Q: The target is a bacterial EthD domain-containing protein, with this sequence: MDDDVFLDRFSRGDLSGFAHLDHVRVVYLYTRRAGRDAAVELTRAGLRALTGRLGVPEKYHETMTVAWVQLVSARAAAEPGRDFTAFIDDNPRFQRKDLLEDYYSREVLFGAEARGRFVEPDLRPLPGVA

The starting design is a 79-residue minibinder: SAEEERELRERHTYLFGLILEQAKADGVPVTPEEYEIVFNALFDDDAMFDDLEDVSPALFEVMRKASQKSMAYWARKAQ

Predicted complex (target, then binder):
Amino acid sequence: MDDDVFLDRFSRGDLSGFAHLDHVRVVYLYTRRAGRDAAVELTRAGLRALTGRLGVPEKYHETMTVAWVQLVSARAAAEPGRDFTAFIDDNPRFQRKDLLEDYYSREVLFGAEARGRFVEPDLRPLPGVA
Amino acid sequence: SAEEERELRERHTYLFGLILEQAKADGVPVTPEEYEIVFNALFDDDAMFDDLEDVSPALFEVMRKASQKSMAYWARKAQ
Repeated sequence: MDDDVFLDRFSRGDLSGFAHLDHVRVVYLYTRRAGRDAAVELTRAGLRALTGRLGVPEKYHETMTVAWVQLVSARAAAEPGRDFTAFIDDNPRFQRKDLLEDYYSREVLFGAEARGRFVEPDLRPLPGVA
Repeated sequence: SAEEERELRERHTYLFGLILEQAKADGVPVTPEEYEIVFNALFDDDAMFDDLEDVSPALFEVMRKASQKSMAYWARKAQ
């Protein structure tokens, strides 16, 4: 799917599926196009739209949303811009669904506070501003 | 709160039934793996949104349709 079409559908909650690498792709593309802070806002809005349309708005996770943007944007800032396929090929750790557990204990990540607002990691600091 | 948890569980139970009914109505198969994924998304507090990656596009659309019906039902009931 073309990047412009993909992001347009994501922004409206209209994707017909949302795999882990679709999530990473959203974060990467918004970071490259608009920078980290805008990527947080745009990814948050799209994920709220998607979870709302699926009838599970409570599954939105603020800490995971912000942390994934932070991880991807820090890596993206450290290398030349490429298409998403090349970025993932050079950074295979982003294929791990459980990558955030390197930074957060499960108790913190799946705790009540982390879902509703960004909490700092308890195991390892996030790169960049953390 | 206990009240919020009870309401959420009620809504998830209703939605789960609508998903299964909608899948049958649309002729969309639900594999045992997909059944477990959808069930856990609604009833397992540790389930994450991206766990839905393994459902078919057709089942994902079934879920979207079912959620629209569920939200309309609860909106009418609240008013």

Where does it sit on the target?

A: The site spans helices and loops, with nonpolar target residues such as F18, L50, L54 and V56 alongside charged ones such as R53, E58, K59 and K97. All structures and changes in binding discussed here are computed predictions, unconfirmed by measurement.

Q: With the starting design as the baseline, what does the binder replacement D44H do?

A: D44, in a loop, hydrogen-bonds to target K59 through its backbone. Predicted affinity is about the same, so the baseline stays. Histidine keeps the bond, which needs no particular side chain.

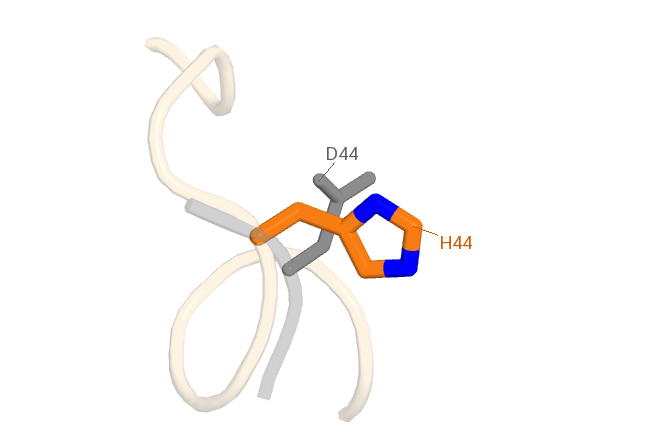
D44H, with the old side chain gray and the new one orange; target residues, blue in close-ups, are too distant to appear here. Only one of the repeated predictions is pictured each time, with dashes for its possible hydrogen bonds; only those that persist from model to model count as bonds in the text.

Q: What about F60I, in helix 3?

A: F60 rests against target S16, G17, L50 and L54. The mutant is predicted to bind more weakly and is dropped. It has no reliable modelled placement, but isoleucine probably cannot cover the surface that the flat ring spans.

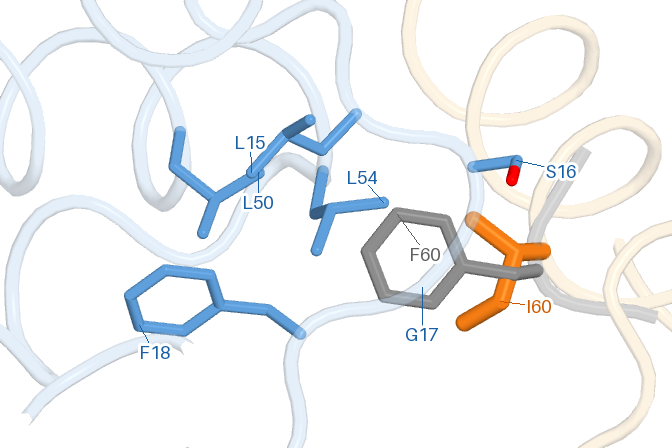
F60I beside target S16, G17, L50 and L54.

Q: And D45Q together with F60I?

A: Loop residue D45 makes a backbone hydrogen bond to target R115, and F60 has the contacts just described. This is a predicted loss, and neither replacement is kept. The pose is again uncertain, and F60I alone could account for the result.

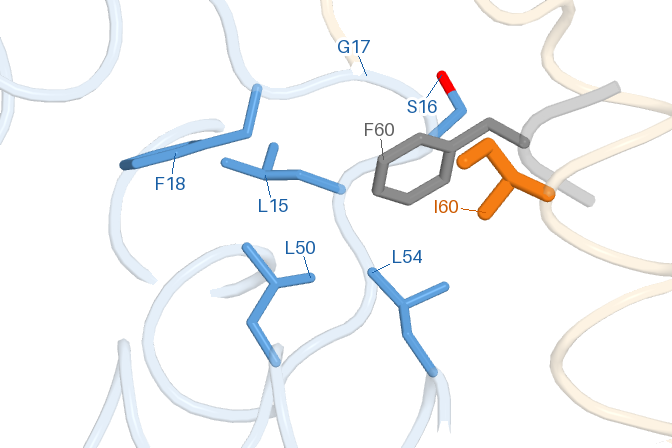
F60I in the double mutant, with target S16, G17, L50 and L54.

Q: What happens with D45P and S67G?

A: D45 has its bond to target R115, while S67, in helix 3, hydrogen-bonds to the backbone of target R53 and touches L54. The predicted gain is large, and this mutant becomes the baseline. Both new residues only graze the target, but binder M71 now meets target G55 and P57, and binder R64 bonds to the backbone of target G13. Proline may stiffen the loop, or glycine may let the helix settle closer; their effects cannot be separated.

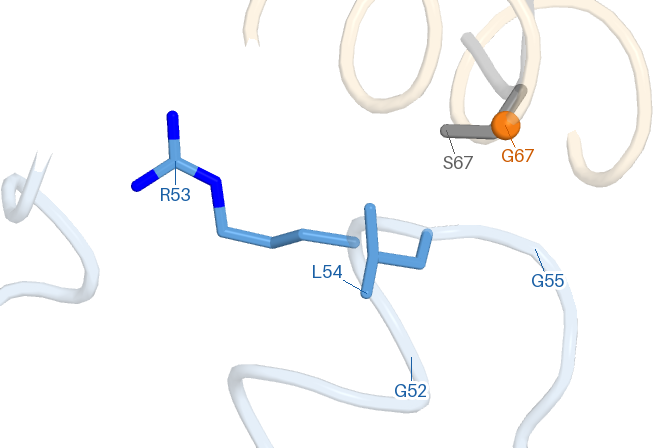
S67G beside target G52, R53, L54 and G55.

Q: How do E53Y and M71L fare on that baseline?

A: Binder E53, in the loop, touches target A19, hydrogen-bonds to the H20 backbone and forms a salt bridge with K97. M71 lies against target G55 and P57. Predicted affinity is lower, so both are discarded. Tyrosine trades the glutamate's contacts for one with target F18, and leucine reaches only G55. Either the missing polar bonds or the shorter reach could be responsible.

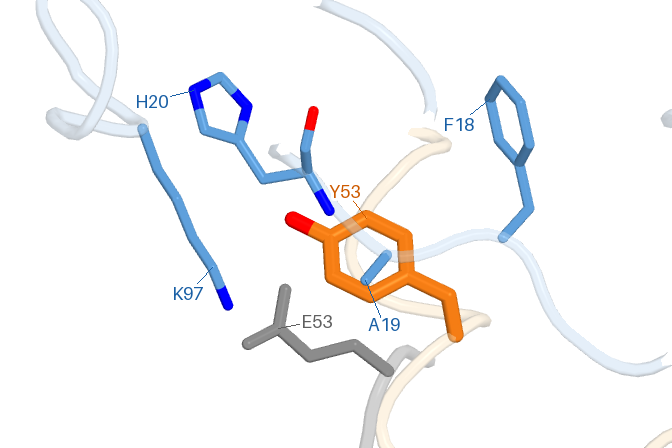
E53Y among target F18, A19, H20 and K97.

Q: What about D44F with P57H?

A: In this baseline, binder D44 only brushes target K59, and the binder's P57, in helix 3, brushes target S16. The modelled interaction gets much weaker, and the pair is dropped. No dependable pose emerges, and such faint original contacts do not explain the loss.

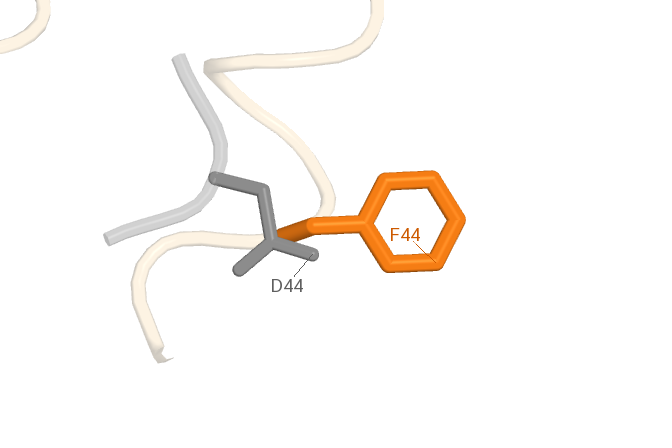
D44F, with the mutant overlaid on the baseline pose and no target residue near enough to draw.

Q: And F60T?

A: F60 still covers target S16, G17, L50 and L54. This mutant is predicted to bind far more weakly, so phenylalanine stays. The complex cannot be placed with confidence, but small, polar threonine seems a poor substitute for a ring lying against leucines.

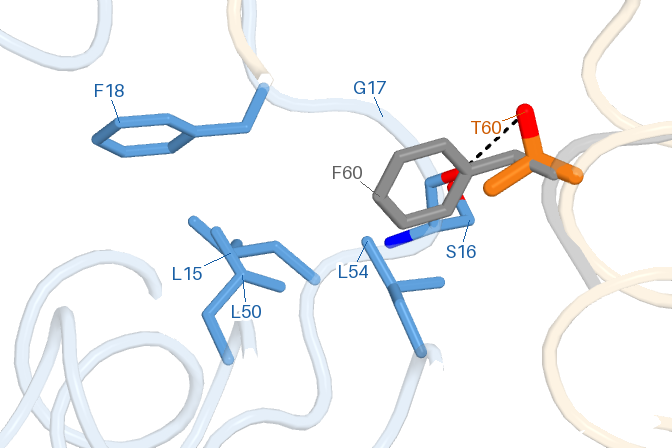
F60T facing target S16, G17, L50 and L54.

Q: What does A41F do in helix 2?

A: A41 meets the target through a backbone hydrogen bond to K59. Predicted affinity is higher, and A41F joins the baseline. The bond remains, the ring now leans on target V56, and binder R64 picks up contact with target D14. The larger side chain probably buries nonpolar surface that alanine cannot reach.

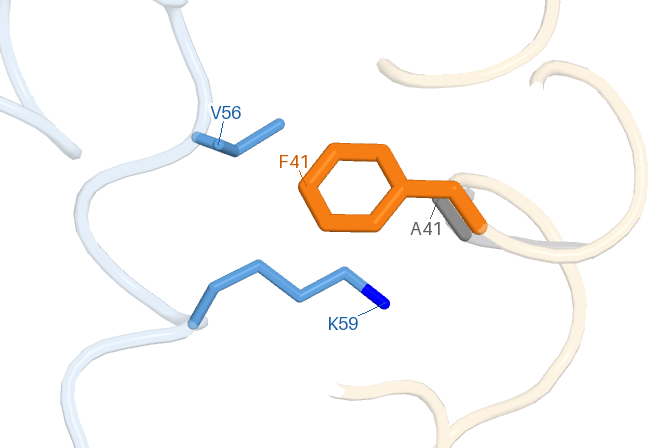
A41F next to target V56 and K59.

Q: How about L42D with M48R?

A: L42, in helix 2, lightly touches target V56 and K59, while loop residue M48 sits against target M64. The result is a predicted loss, and neither is retained. Arginine leaves M64 to bond with the target's K97 backbone and pair with E101, and aspartate merely skims K59. Binder D46 also loses its salt bridge to target R106. The new polar contacts apparently fail to repay what is given up.

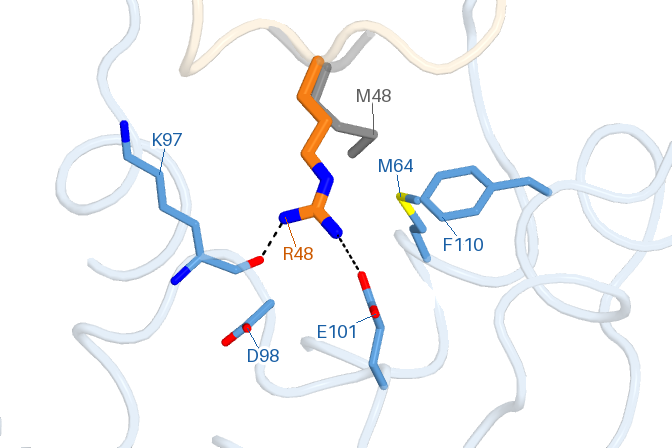
M48R with target M64, K97, E101 and F110.

Q: What about H12E and F41V?

A: H12, in helix 1, lies against target E58 and hydrogen-bonds to it; F41 covers target V56. The modelled interaction gets weaker, so the baseline stands. Glutamate puts a negative charge beside the target's negative E58, and valine keeps the backbone bond to K59 but falls short of V56. Repulsion and lost packing are both plausible causes.

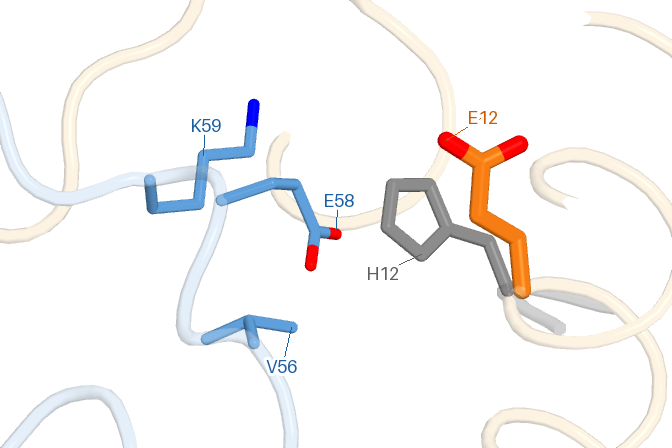
H12E near target V56, E58 and K59.

Q: And D50H with Q68D?

A: Loop residue D50 touches and hydrogen-bonds to target H20 and K97, while Q68, in helix 3, hardly reaches target R53. Predicted affinity is essentially unchanged, and neither is adopted. Histidine keeps the packing without the hydrogen bonds, while aspartate gains a salt bridge and a backbone bond with R53. These changes may cancel.

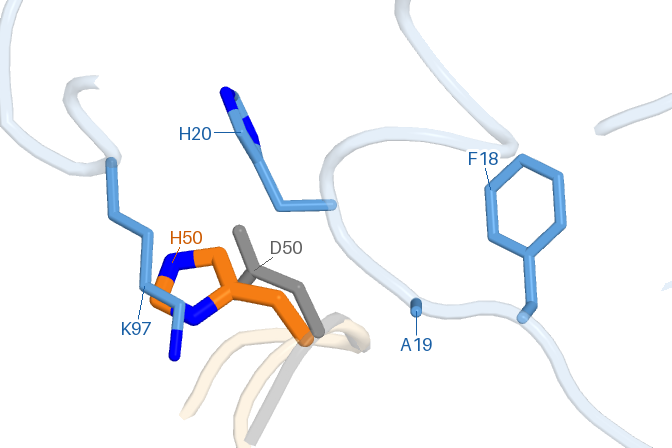
D50H beside target F18, A19, H20 and K97.

Q: What do F41W and Q68Y do?

A: F41 contacts target V56 and bonds to K59, and Q68 sits at the edge of target R53. The mutant is predicted to bind about as tightly, leaving the baseline in place. Tyrosine stays marginal. Tryptophan spreads over target L54, V56 and K59, but binder F49 shifts from target L50, L54 and V56 to L47. The bulky rings may be competing for one patch.

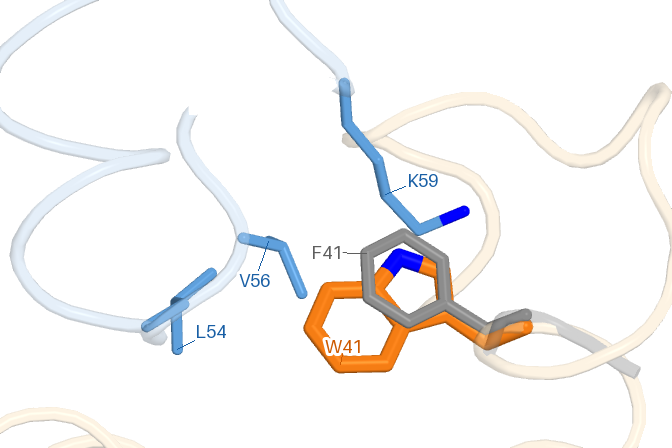
F41W with target L54, V56 and K59.

Q: What about L8K, in helix 1?

A: L8 lies against target E58. No real change is predicted, so leucine remains. Lysine touches E58 too but forms no salt bridge, which may be why the opposite charge adds nothing.

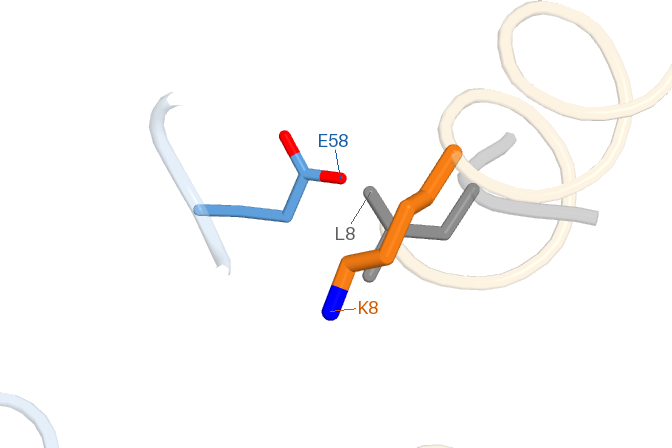
L8K beside target E58.

Q: How do F49V and R64A fare?

A: Loop residue F49 contacts target L50, T51, L54 and V56. R64, in helix 3, hydrogen-bonds to the target backbone at G13, D14 and L15, but lies close to the target's R53, also positive. This mutant is predicted to bind more tightly and becomes the baseline. Valine nestles against target F18, L50 and L54, alanine still touches R53, and binder D51 gains a salt bridge to target K97. Relief of repulsion or a better-seated loop could explain it, though neither replacement is isolated.

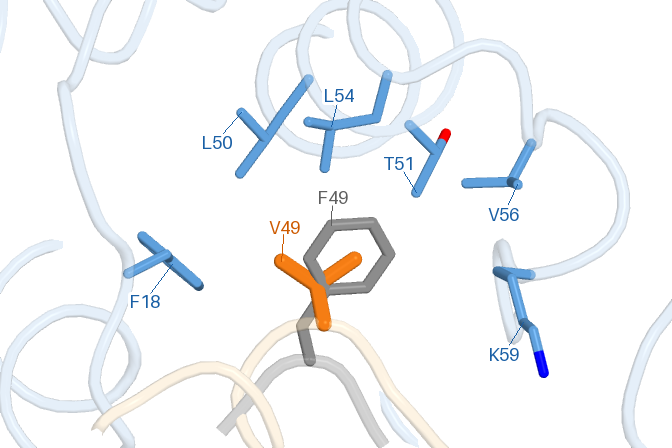
F49V among target F18, L50, T51, L54 and V56.

Q: From there, what about M48Q with Q68E?

A: M48 now rests on target H61 and M64, while Q68 touches target R53 and hydrogen-bonds to the backbone of G52 and R53. The modelled interaction holds steady, and the pair is not carried forward. Glutamine at 48 keeps contact with M64, perhaps because it resembles methionine in length, while glutamate at 68 only grazes R53.

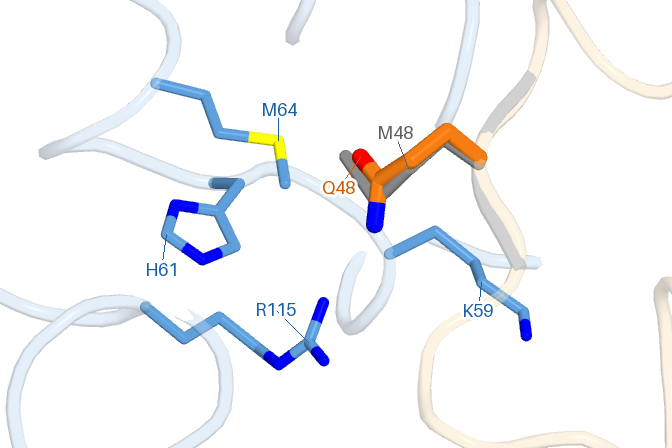
M48Q near target K59, H61, M64 and R115.

Q: And A64Y with G67S?

A: A64 touches target R53, and G67 skims target R53, L54 and G55. Predicted affinity is level, so the baseline is unchanged. Tyrosine lies across target L15, L50, R53 and L54, and both new residues hydrogen-bond to the target backbone. Binder E61, however, loses its salt bridge to R53, which may help offset those additions.

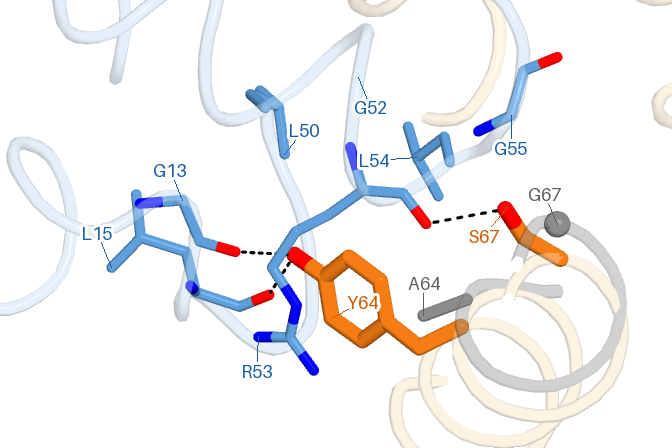
A64Y and G67S with target G13, L15, L50, R53, L54 and G55.

Q: What does Q68E do alone?

A: Q68 has its bonds to the backbone of target G52 and R53. Neither a gain nor a loss is predicted, and glutamine stays. Glutamate gives up those bonds, while binder L15 gains contact with target G55. The bonds seem to be dispensable.

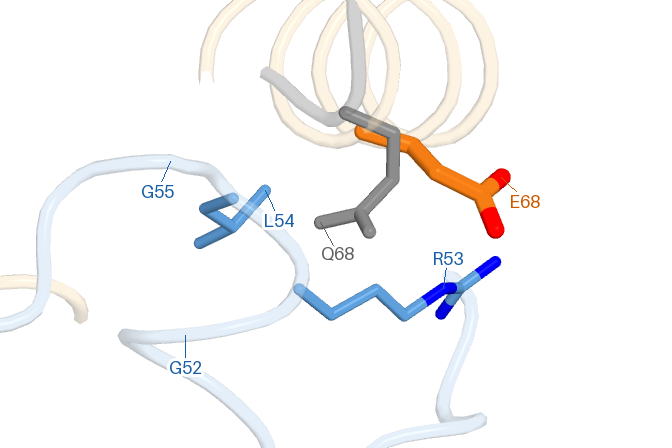
Q68E beside target G52, R53, L54 and G55.

Q: And E53W?

A: Binder E53 touches target A19 and hydrogen-bonds to the H20 backbone. Predicted affinity is much lower, and the mutant is set aside. Tryptophan keeps the A19 contact but loses the bond; binder V49 also parts from target L54, and binder E61 loses its hydrogen bond to target S16. Tyrosine likewise loses the H20 bond, suggesting that this spot suits a carboxylate better than a bulky ring.

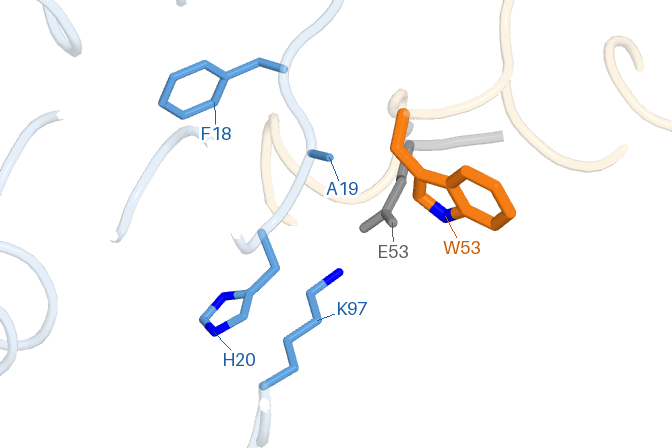
E53W among target F18, A19, H20 and K97.

Q: Which design comes out best overall?

A: The one carrying A41F, D45P, F49V, R64A and S67G, which has a confidently modelled interface and is predicted to bind far more tightly than the start: SAEEERELRERHTYLFGLILEQAKADGVPVTPEEYEIVFNFLFDPDAMVDDLEDVSPALFEVMAKAGQKSMAYWARKAQ

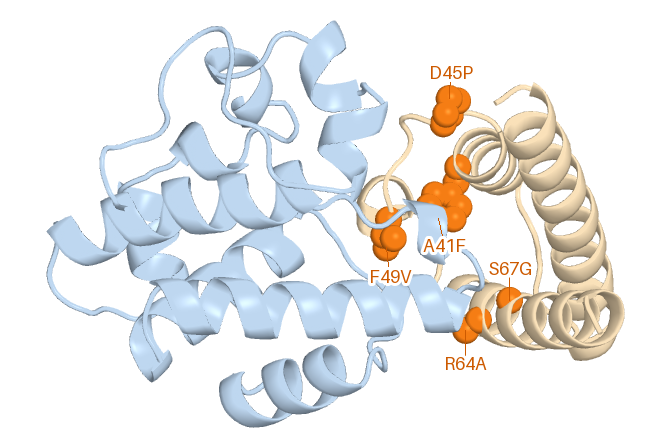
The final complex, with the target pale blue, the binder pale orange and side chains that differ from the start as orange spheres.

Q: What does this target want from a binder?

A: The predictions favor nonpolar cover for the target's L50, L54 and V56. Single replacements support phenylalanine at binder positions 60 and 41, and glutamate at 53 to bond with the target's H20 backbone. Proline at 45 with glycine at 67, and valine at 49 with alanine at 64, are favored as pairs. Around them, binder H12 bonds to target E58, the binder backbone holds target K59, and binder D46, D51 and E61 pair with target R106, K97 and R53, respectively. Binder positions 8 and 68 appear tolerant.

The predictions argue against isoleucine or threonine at binder position 60 and large aromatics at 53. Less certainly, since these come from paired replacements, they discourage an acid at 12 facing target E58, charges at 42 and 48, and a positive side chain at 64 beside target R53.